Tuning a minibinder against a DNA-packaging protein

The target is a DNA-packaging protein from Hyphomicrobiales.

Target sequence: MGNVVIATLGPLYDLDEVKLHLRVEGNDDDTLIEAMMDAAEQQVLQYCNISLVPFGKEATFKVAALMAITAMYDNRAGEGEVSLPASSKNLINPYRWLRV

Starting minibinder: SAQELKEVKHYLRKALAYLKKGSSLRRVRNYVEGVAEVYPDPEFADYFKRILKGFDESNEENPSKAIEALEEVLEELDQ

Computed backbone of the complex, before any changes:
């Protein structure tokens, strides 16, 4: 298999910031939230077909990823697939297919 | 190019800031690797190699070598 580099927003948030955003206390969901962080980062970058957050747009992509995490977390017991929210897409659409 | 240098410094400053804030070494390393992929110009290659070596010499409990490498490279790029 070729280069399997996991697309990531990298250090734009950590677990504690995400837990604060979700208003989660305690550590029971830490592993789940970390998986959601990885998934959300992949979703926003894959939607734009890029491997790195565009220059100067870290805050925009962070917000888009946080909204995706919120959707995943709010539906963690639900059925079916949770897709990238429309609100996330609206924020990052300008960077879709762009070389940044 | 001057624009690429500006962009590389921006990303590396972000990487440094998040390491100092206590962000996961793994996640910051992946970010730096992404920067290296997007900026393949030979003028940056040695800098990225030095930074990633700092990550190799670090772990989640002690990121100091990665921090030092980023600080050294950023200082050199600012000259």
């Amino acid at each position: 298999m070729g280069n399997v580099v996991i697309a990531t927003l990298g250090p734009l948030y950590d677990l504690d910031e995400v837990k604060l955003h979700l208003r989660v206390e305690g550590n029971d969901d830490d592993t789940l939230i970390e998986a959601m962080m990885d998934a959300a980062e992949q979703q926003v970058l894959q939607y734009c077909n890029i491997s790195l957050v565009p220059f100067g747009k870290e805050a925009t992509f962070k917000v888009a990823a946080l909204m995706a995490i919120t959707a995943m977390y709010d539906n963690r017991a639900g059925e079916g697939e949770v897709s990238l929210p429309a609100s996330s897409k609206n924020l990052i659409n300008p960077y879709r297919w762009l070389r940044v | 190019s001057a624009q690429e240098l500006k962009e590389v410094k921006h990303y590396l400053r972000k990487a440094l800031a998040y390491l100092k804030k206590g962000s996961s070494l793994r996640r910051v390393r992946n970010y730096v690797e992404g920067v290296a992929e997007v900026y393949p110009d030979p003028e940056f290659a040695d800098y990225f190699k030095r930074i990633l070596k700092g990550f190799d010499e670090s772990n989640e409990e002690n990121p100091s070598k990665a921090i030092e490498a980023l600080e050294e490279v950023l200082e050199e790029l600012d000259q």

Every structure and binding outcome here comes from prediction, and none has been measured.

Trial 1 makes the binder mutation p.Val28Trp. Relative to the starting design, it is predicted to bind worse. Val28 sits in the binder's second helix and has no consistent contact with the target, yet with tryptophan there, the complex can no longer be modelled with confidence. No lost contact explains this, though the large ring may simply not fit.

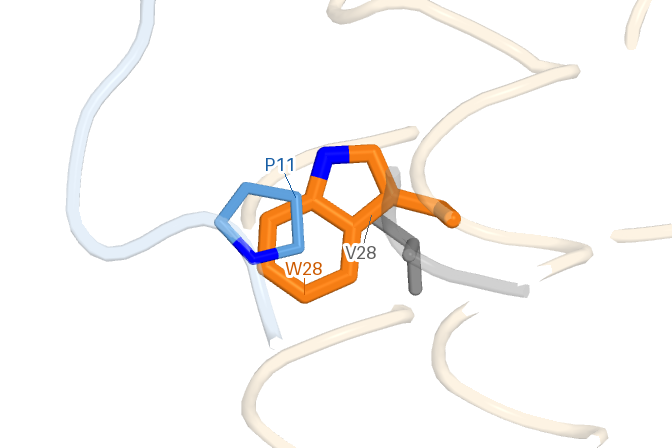
Binder mutation p.Val28Trp near target Pro11, with the old side chain in gray, the new one in orange and target residues in blue. Dashes in these pictures mark polar contacts in a single prediction; only those that persist from model to model count as bonds in the text.

Trial 2 pairs p.Glu7Asn with p.Tyr18Phe, both in the first helix. The model says they weaken the interface, and it finds no reliable placement for the binder. Glu7 lies against target Phe55, while Tyr18 rests on target Pro11 and Leu12 and hydrogen bonds to the Leu12 backbone. Phenylalanine lacks the hydroxyl for that bond and asparagine is shorter than glutamate, so either could be responsible.

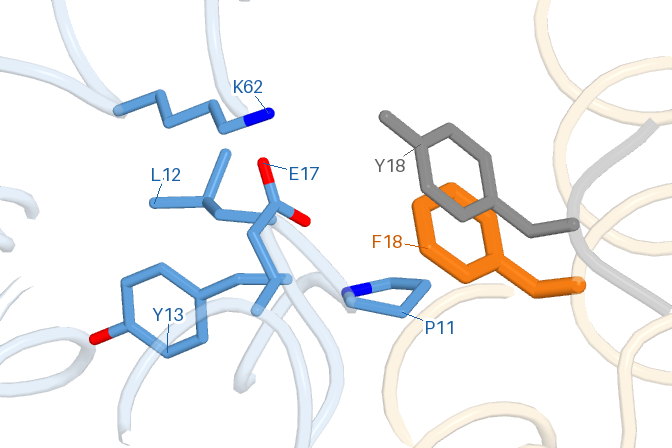
Binder p.Tyr18Phe with target Pro11, Leu12, Tyr13, Glu17 and Lys62.

Trial 3 combines p.Tyr11Met and p.Tyr31Met. For this variant, predicted binding is worse. Tyr11, in the first helix, covers target Leu52 and Phe55 and hydrogen bonds to the backbone of Val53 and Phe55. Tyr31, in the second, lies across target Gly10, Pro11 and Leu52. Methionine is hydrophobic but offers neither a flat ring nor a hydroxyl. The binder's position becomes uncertain, and the two effects cannot be separated.

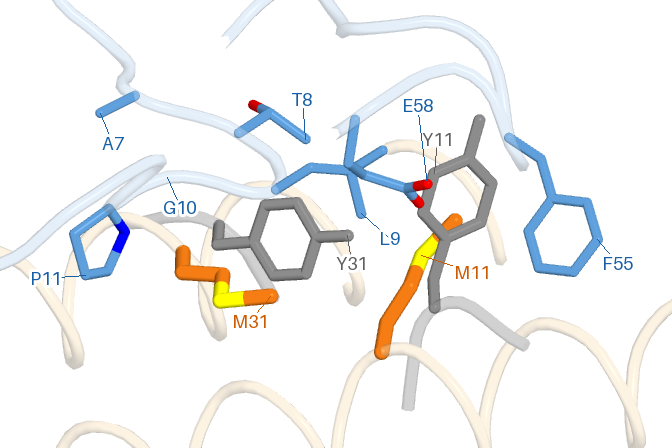
Binder p.Tyr31Met and p.Tyr11Met with target Ala7 through Pro11, Phe55 and Glu58.

Trial 4 is p.Gly34Phe, in the second helix. Relative to the current lead, still the starting design, it is expected to bind far worse. Binder Gly34 only grazes target Leu52. A phenyl ring might seem a natural partner for leucine, but no dependable complex emerges, perhaps because a broad, rigid side chain cannot settle into this space.

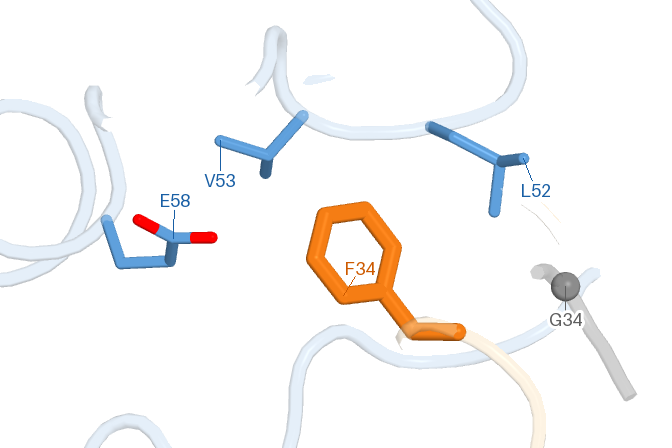
Binder p.Gly34Phe with target Leu52, Val53 and Glu58.

Trial 5 tests p.Tyr11Glu alone. The model says it weakens the interface, leaving the docking in doubt. Glutamate removes the ring that covers target Leu52 and Phe55 and puts a negative charge beside those nonpolar side chains. It also cannot donate a hydrogen bond to the target backbone as tyrosine can, which may add to the cost.

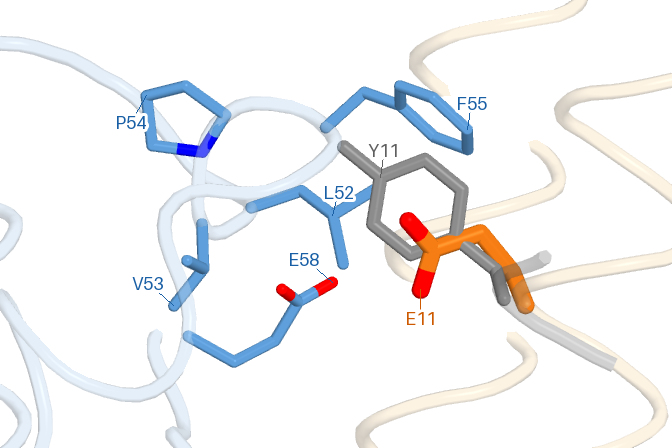
Binder p.Tyr11Glu with target Leu52 through Phe55 and Glu58.

Trial 6 brings together p.Glu7Leu and p.Tyr39Phe. For this variant, the interface is predicted to bind worse. Binder Glu7 leans on target Phe55, and Tyr39, in a binder loop, just brushes target Leu52. Both replacements are more hydrophobic, which looks suitable for those partners, yet the model cannot place the binder with any certainty. The original contacts do not explain why.

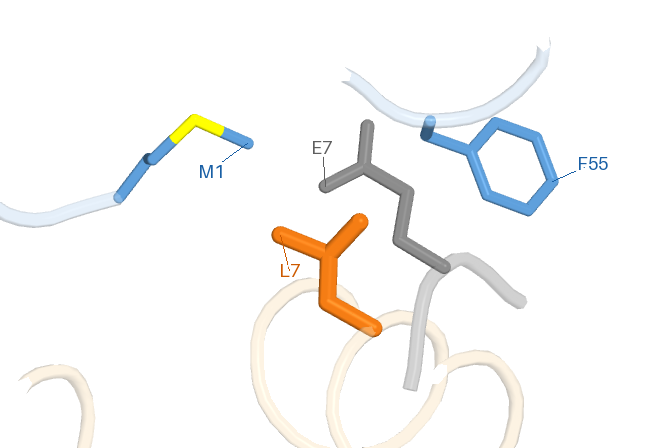
Binder p.Glu7Leu with target Met1 and Phe55.

Trial 7 joins p.Glu7Arg to p.Tyr31Asp. Relative to the current lead, the pair is predicted to bind worse, with no trustworthy binding arrangement. Aspartate puts a short, charged group where a ring spans target Gly10, Pro11 and Leu52. That is a plausible cause, but the charge reversal beside target Phe55 could also contribute.

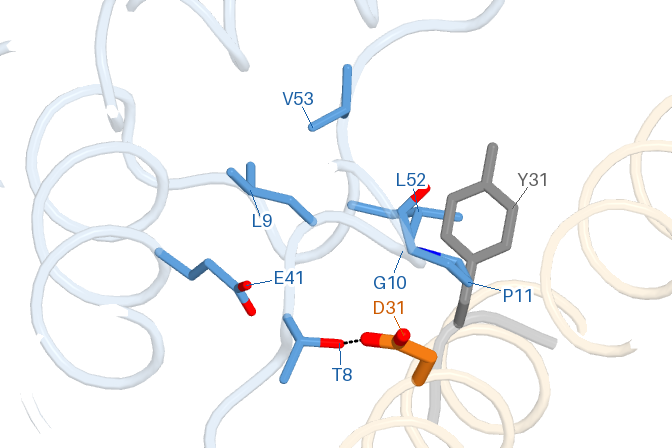
Binder p.Tyr31Asp with target Thr8 through Pro11, Glu41, Leu52 and Val53.

Trial 8 is p.Gly34Arg. The model says it strengthens the interface. Where glycine hardly reaches target Leu52, arginine lies against both Ser51 and Leu52. Since phenylalanine fares badly here, added bulk alone is unlikely to be the reason. A flexible chain can probably follow the surface while keeping its charged tip exposed. This variant becomes the current lead.

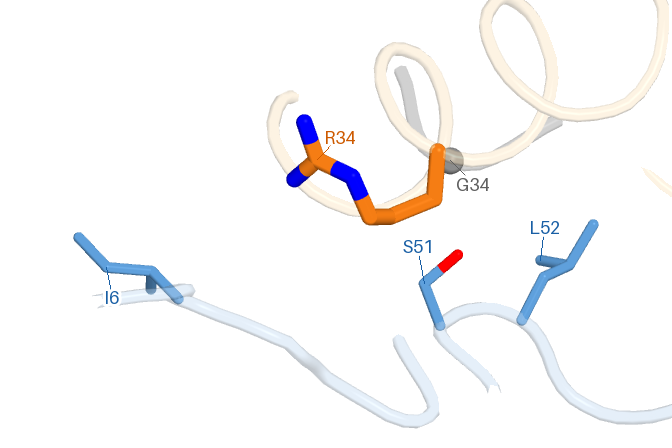
Binder p.Gly34Arg with target Ile6, Ser51 and Leu52.

Trial 9 makes p.Lys21Arg in the first helix. For this variant, predicted binding is about the same. In the current lead, Lys21 forms a salt bridge with target Asp14, and arginine forms it too. Either positive side chain seems to serve, and the lead keeps its lysine.

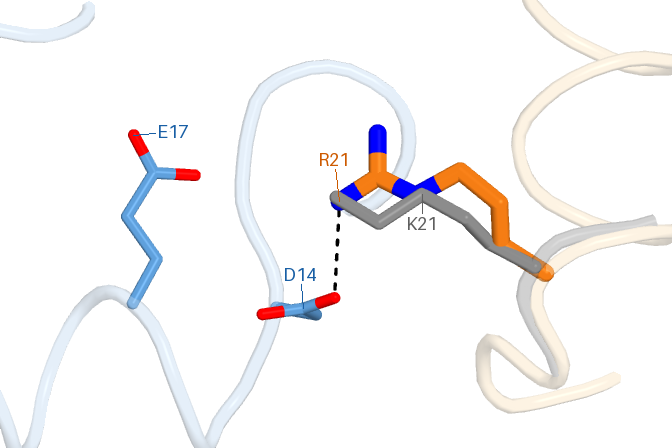
Binder p.Lys21Arg with target Asp14 and Glu17.

Trial 10 is p.Tyr31His. Relative to the current lead, its computed binding is far worse. Binder Tyr31 here spans target Leu9, Gly10, Pro11 and Leu52, linking two loop segments, and with histidine the model loses confidence in the complex. The smaller, more polar ring presumably covers this nonpolar patch poorly. This time the mutation comes alone, so the result points to Tyr31 itself.

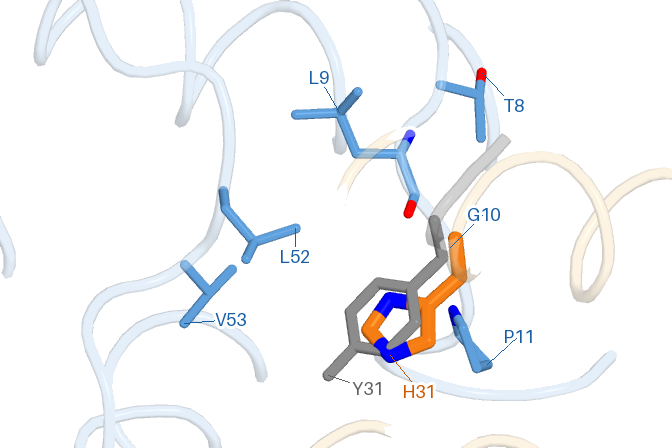
Binder p.Tyr31His with target Thr8 through Pro11, Leu52 and Val53.

Trial 11 changes neighbors in the first helix, p.Lys14Asn and p.Ala15Lys. The model says they weaken the interface. Both original residues only skim target Pro11. Afterwards, Asn14 lightly meets target Glu58, while Lys15 rests on Pro11 and hydrogen bonds to its backbone. Binder Tyr18 also gains a hydrogen bond to target Lys62, and binder Arg27 one to the target Gly10 backbone. These gains leave the decline unexplained, and they show that extra contacts need not improve a prediction.

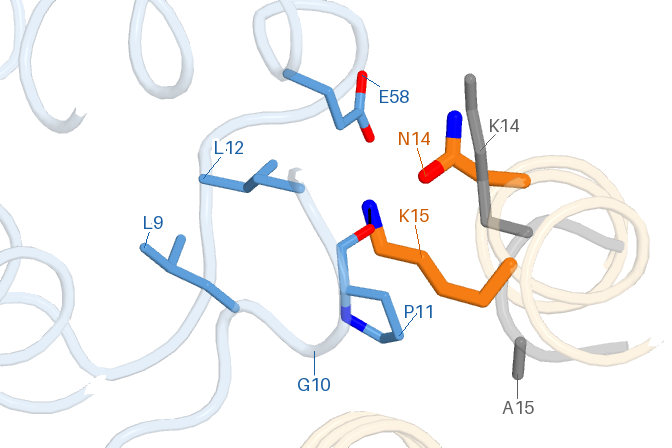
Binder p.Ala15Lys and p.Lys14Asn with target Leu9 through Leu12 and Glu58.

Trial 12 is p.Lys21Glu. For this variant, the interface is expected to bind worse. The salt bridge to target Asp14 disappears, and glutamate finds no lasting partner. Binder Arg26 also loses its bridge to target Asp38. Given that arginine is tolerated at position 21, the likely problem is a negative charge facing an acidic part of the target.

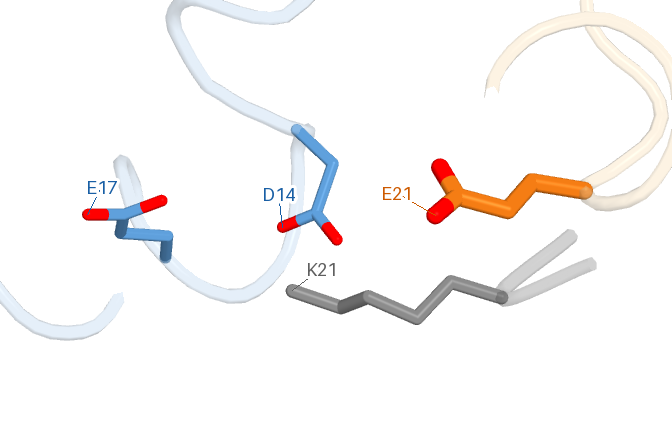
Binder p.Lys21Glu with target Asp14 and Glu17.

Trial 13 makes p.Lys14Gly. Relative to the current lead, it is predicted to bind better. Lysine's faint contact with target Pro11 gives way to equally faint ones with Leu9 and Gly10. Elsewhere, Ser23 in a binder loop gains a hydrogen bond to target Asp14, while binder Arg34 comes away from target Leu52. Glycine usually costs a helix some stability, but removing the side chain may let the target loop sit more comfortably. The mutation joins p.Gly34Arg in the lead.

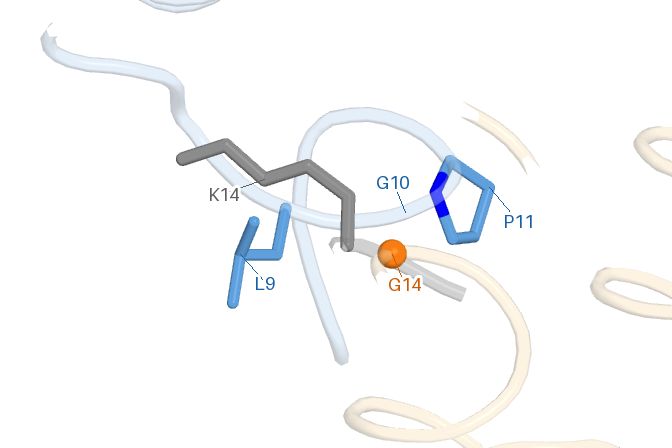
Binder p.Lys14Gly with target Leu9, Gly10 and Pro11.

Trial 14 is p.His10Tyr, in the first helix. The model says it greatly weakens the interface. Binder His10 sits against target Phe55 and Glu58 and hydrogen bonds to the glutamate. Tyrosine keeps only the Phe55 contact, and the bond from binder Ser23 to target Asp14 goes too. Histidine's compact ring seems to place a donor within reach of Glu58 in a way that the longer tyrosine cannot.

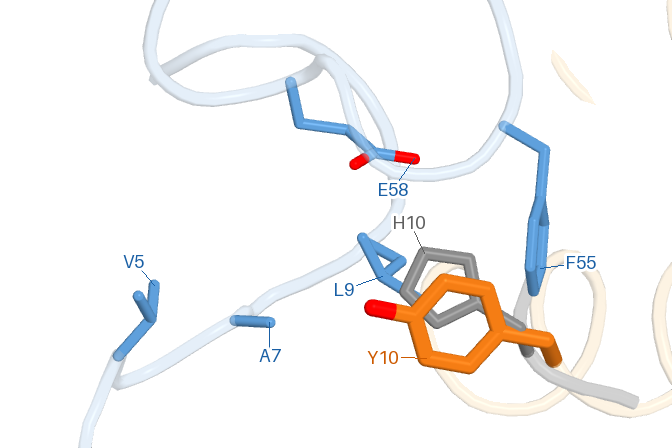
Binder p.His10Tyr with target Val5, Ala7, Leu9, Phe55 and Glu58.

Trial 15 pairs p.Lys6Arg in the first helix with p.Arg27His in the second. For this variant, predicted binding is far worse. Lys6 lies along target Phe55, which its replacement scarcely reaches. Arg27 contacts target Tyr13 and Met37 and forms salt bridges with Asp38 and Glu41, whereas histidine meets Leu9 and manages just a hydrogen bond to Asp38. Binder Ser23 again loses its bond to target Asp14. Giving up a long, positive side chain at this acidic helix is the likelier cause, though neither mutation is isolated.

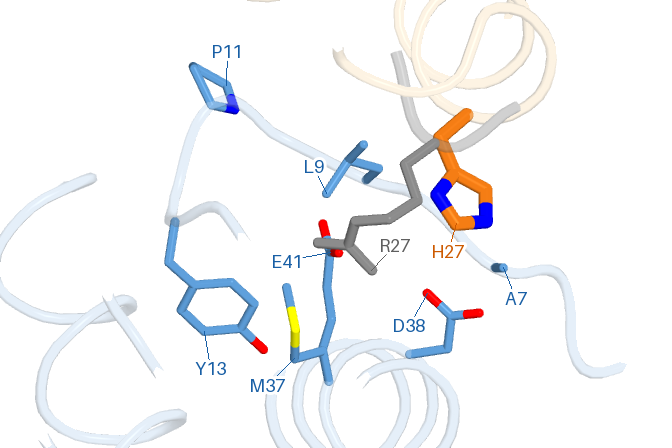
Binder p.Arg27His with target Ala7, Leu9, Pro11, Tyr13, Met37, Asp38 and Glu41.

Trial 16 combines p.Val28Ala with p.Glu61Lys, the latter in a binder loop. Relative to the current lead, the pair is expected to bind better. Position 28 grazes target Pro11 both before and after, and position 61 has no stable contact either way.

The differences appear elsewhere. Binder Arg27 gains a salt bridge and a backbone hydrogen bond with target Glu34. Binder Tyr18 trades its hydrogen bonds to target Glu17 and the Leu12 backbone for one to the Tyr13 backbone, and binder Lys21 lets go of target Asp14. A smaller residue at 28 may allow the binder to resettle, or the added positive charge may suit the acidic target. Neither mutation can take the credit alone, and both carry forward.

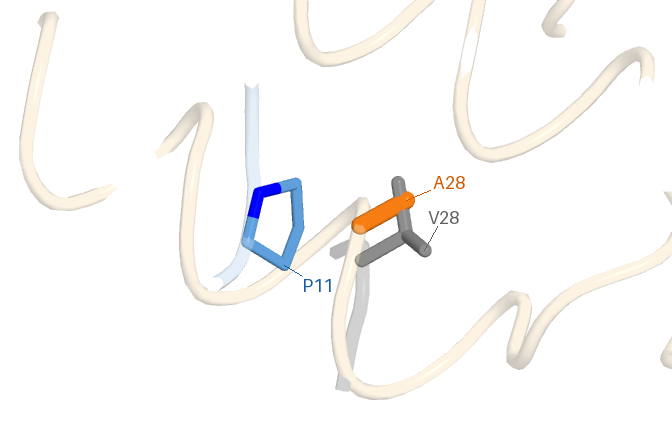
Binder p.Val28Ala beside target Pro11.

Trial 17 makes p.Tyr11Glu together with p.Arg26Tyr. The model says they severely weaken the interface. The binder shifts, and Glu11 ends up against target Leu9, without tyrosine's hold on Leu52, Val53 and Phe55. In the second helix, Tyr26 keeps only a glancing contact with target Asp38 in place of a salt bridge. Binder Lys6, Glu7 and His10 all leave target Phe55. New contacts from binder Tyr31 and Arg34 to target Leu9, and a restored bridge from Lys21 to target Asp14, apparently cannot compensate. The damage fits trial 5, although the share due to position 26 is unknown.

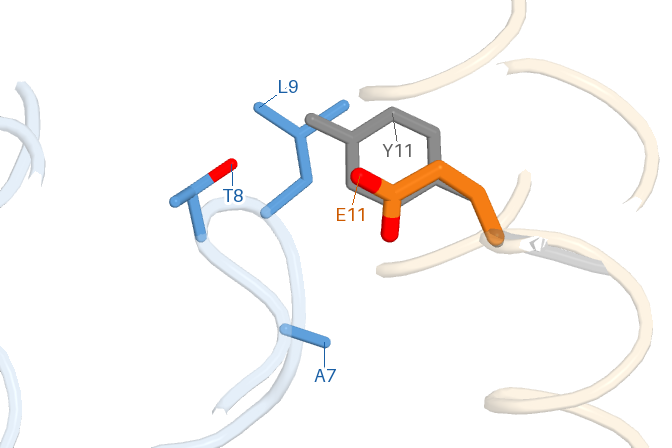
Binder p.Tyr11Glu with target Ala7, Thr8 and Leu9, with the old binder overlaid on the new pose.

Trial 18 is p.Arg27Gly. For this variant, the interface is predicted to bind far worse. Arg27 forms salt bridges with target Glu34 and Asp38, hydrogen bonds to the Glu34 backbone and lies against Met37. Glycine loses all of this and only brushes target Pro11. Binder Tyr18 picks up target Gly10 and Lys21 regains target Asp14, but neither seems to replace arginine's grip on the acidic helix.

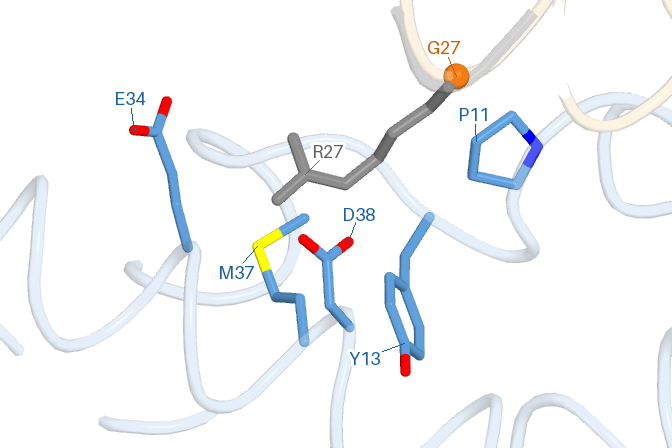
Binder p.Arg27Gly with target Pro11, Tyr13, Glu34, Met37 and Asp38.

Trial 19 is p.Tyr18Glu. Relative to the current lead, its modelled binding is far worse. Binder Tyr18 covers target Pro11, Tyr13 and Asp14 and hydrogen bonds to the Tyr13 backbone, while glutamate retains only Pro11. Binder Ser23 loses its close fit against target Asp14, and binder Arg27 swaps target Glu34 for Glu41. Losing the ring and bringing a negative charge near Asp14 may both contribute.

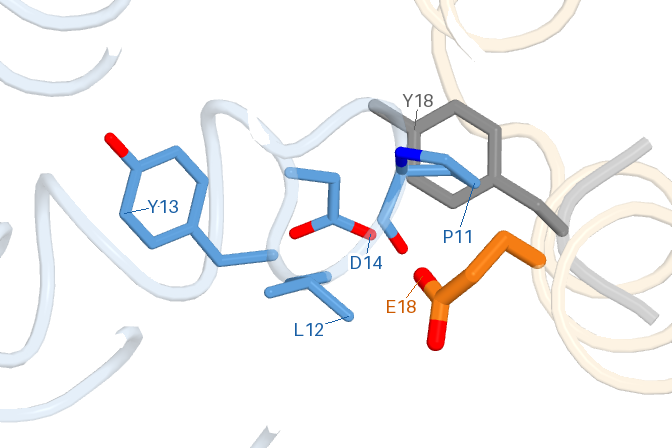
Binder p.Tyr18Glu with target Pro11, Leu12, Tyr13 and Asp14.

The best design overall is the lead from trial 16, carrying p.Lys14Gly, p.Val28Ala, p.Gly34Arg and p.Glu61Lys. It is predicted to bind far better than the starting design, and its interface is modelled with confidence. In this complex, binder Arg34 rests on target Leu52 again and forms a salt bridge with target Glu41.

Final minibinder: SAQELKEVKHYLRGALAYLKKGSSLRRARNYVERVAEVYPDPEFADYFKRILKGFDESNEKNPSKAIEALEEVLEELDQ

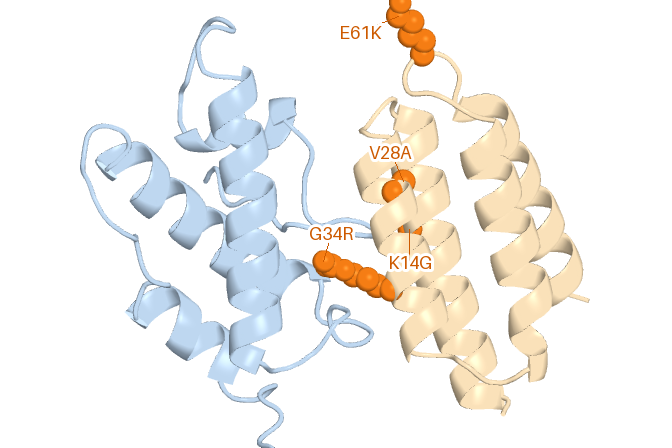
The whole final complex, with the target in pale blue, the binder in pale orange and side chains that differ from the start as orange spheres.

Against this target, the predictions favor aromatic cover for the loops. Binder Tyr11 lies over target Leu52 and Phe55, Tyr31 spans target Gly10, Pro11 and Leu52, and Tyr18 covers target Pro11, Tyr13 and Asp14, with Tyr11 and Tyr18 also bonding to the backbone. Binder His10 suits the junction of target Phe55 and Glu58. Around these, binder Lys6 and Glu7 flank target Phe55, Val35 and Val38 meet target Leu52, and Ser23 bonds to target Asp14.

The target's acidic helix, bearing Glu34, Asp38 and Glu41, is predicted to prefer long, positive side chains. The evidence is clearest for binder Arg27, with Arg26 and Arg34 alongside. Near the target loop around Gly10 and Pro11, the predictions favor glycine at binder position 14 and, less certainly, a small residue at 28. They argue against acidic residues at binder positions 11, 18 and 21, against bulky rings at 28 and 34, and against treating histidine and tyrosine as interchangeable at 10 or 31.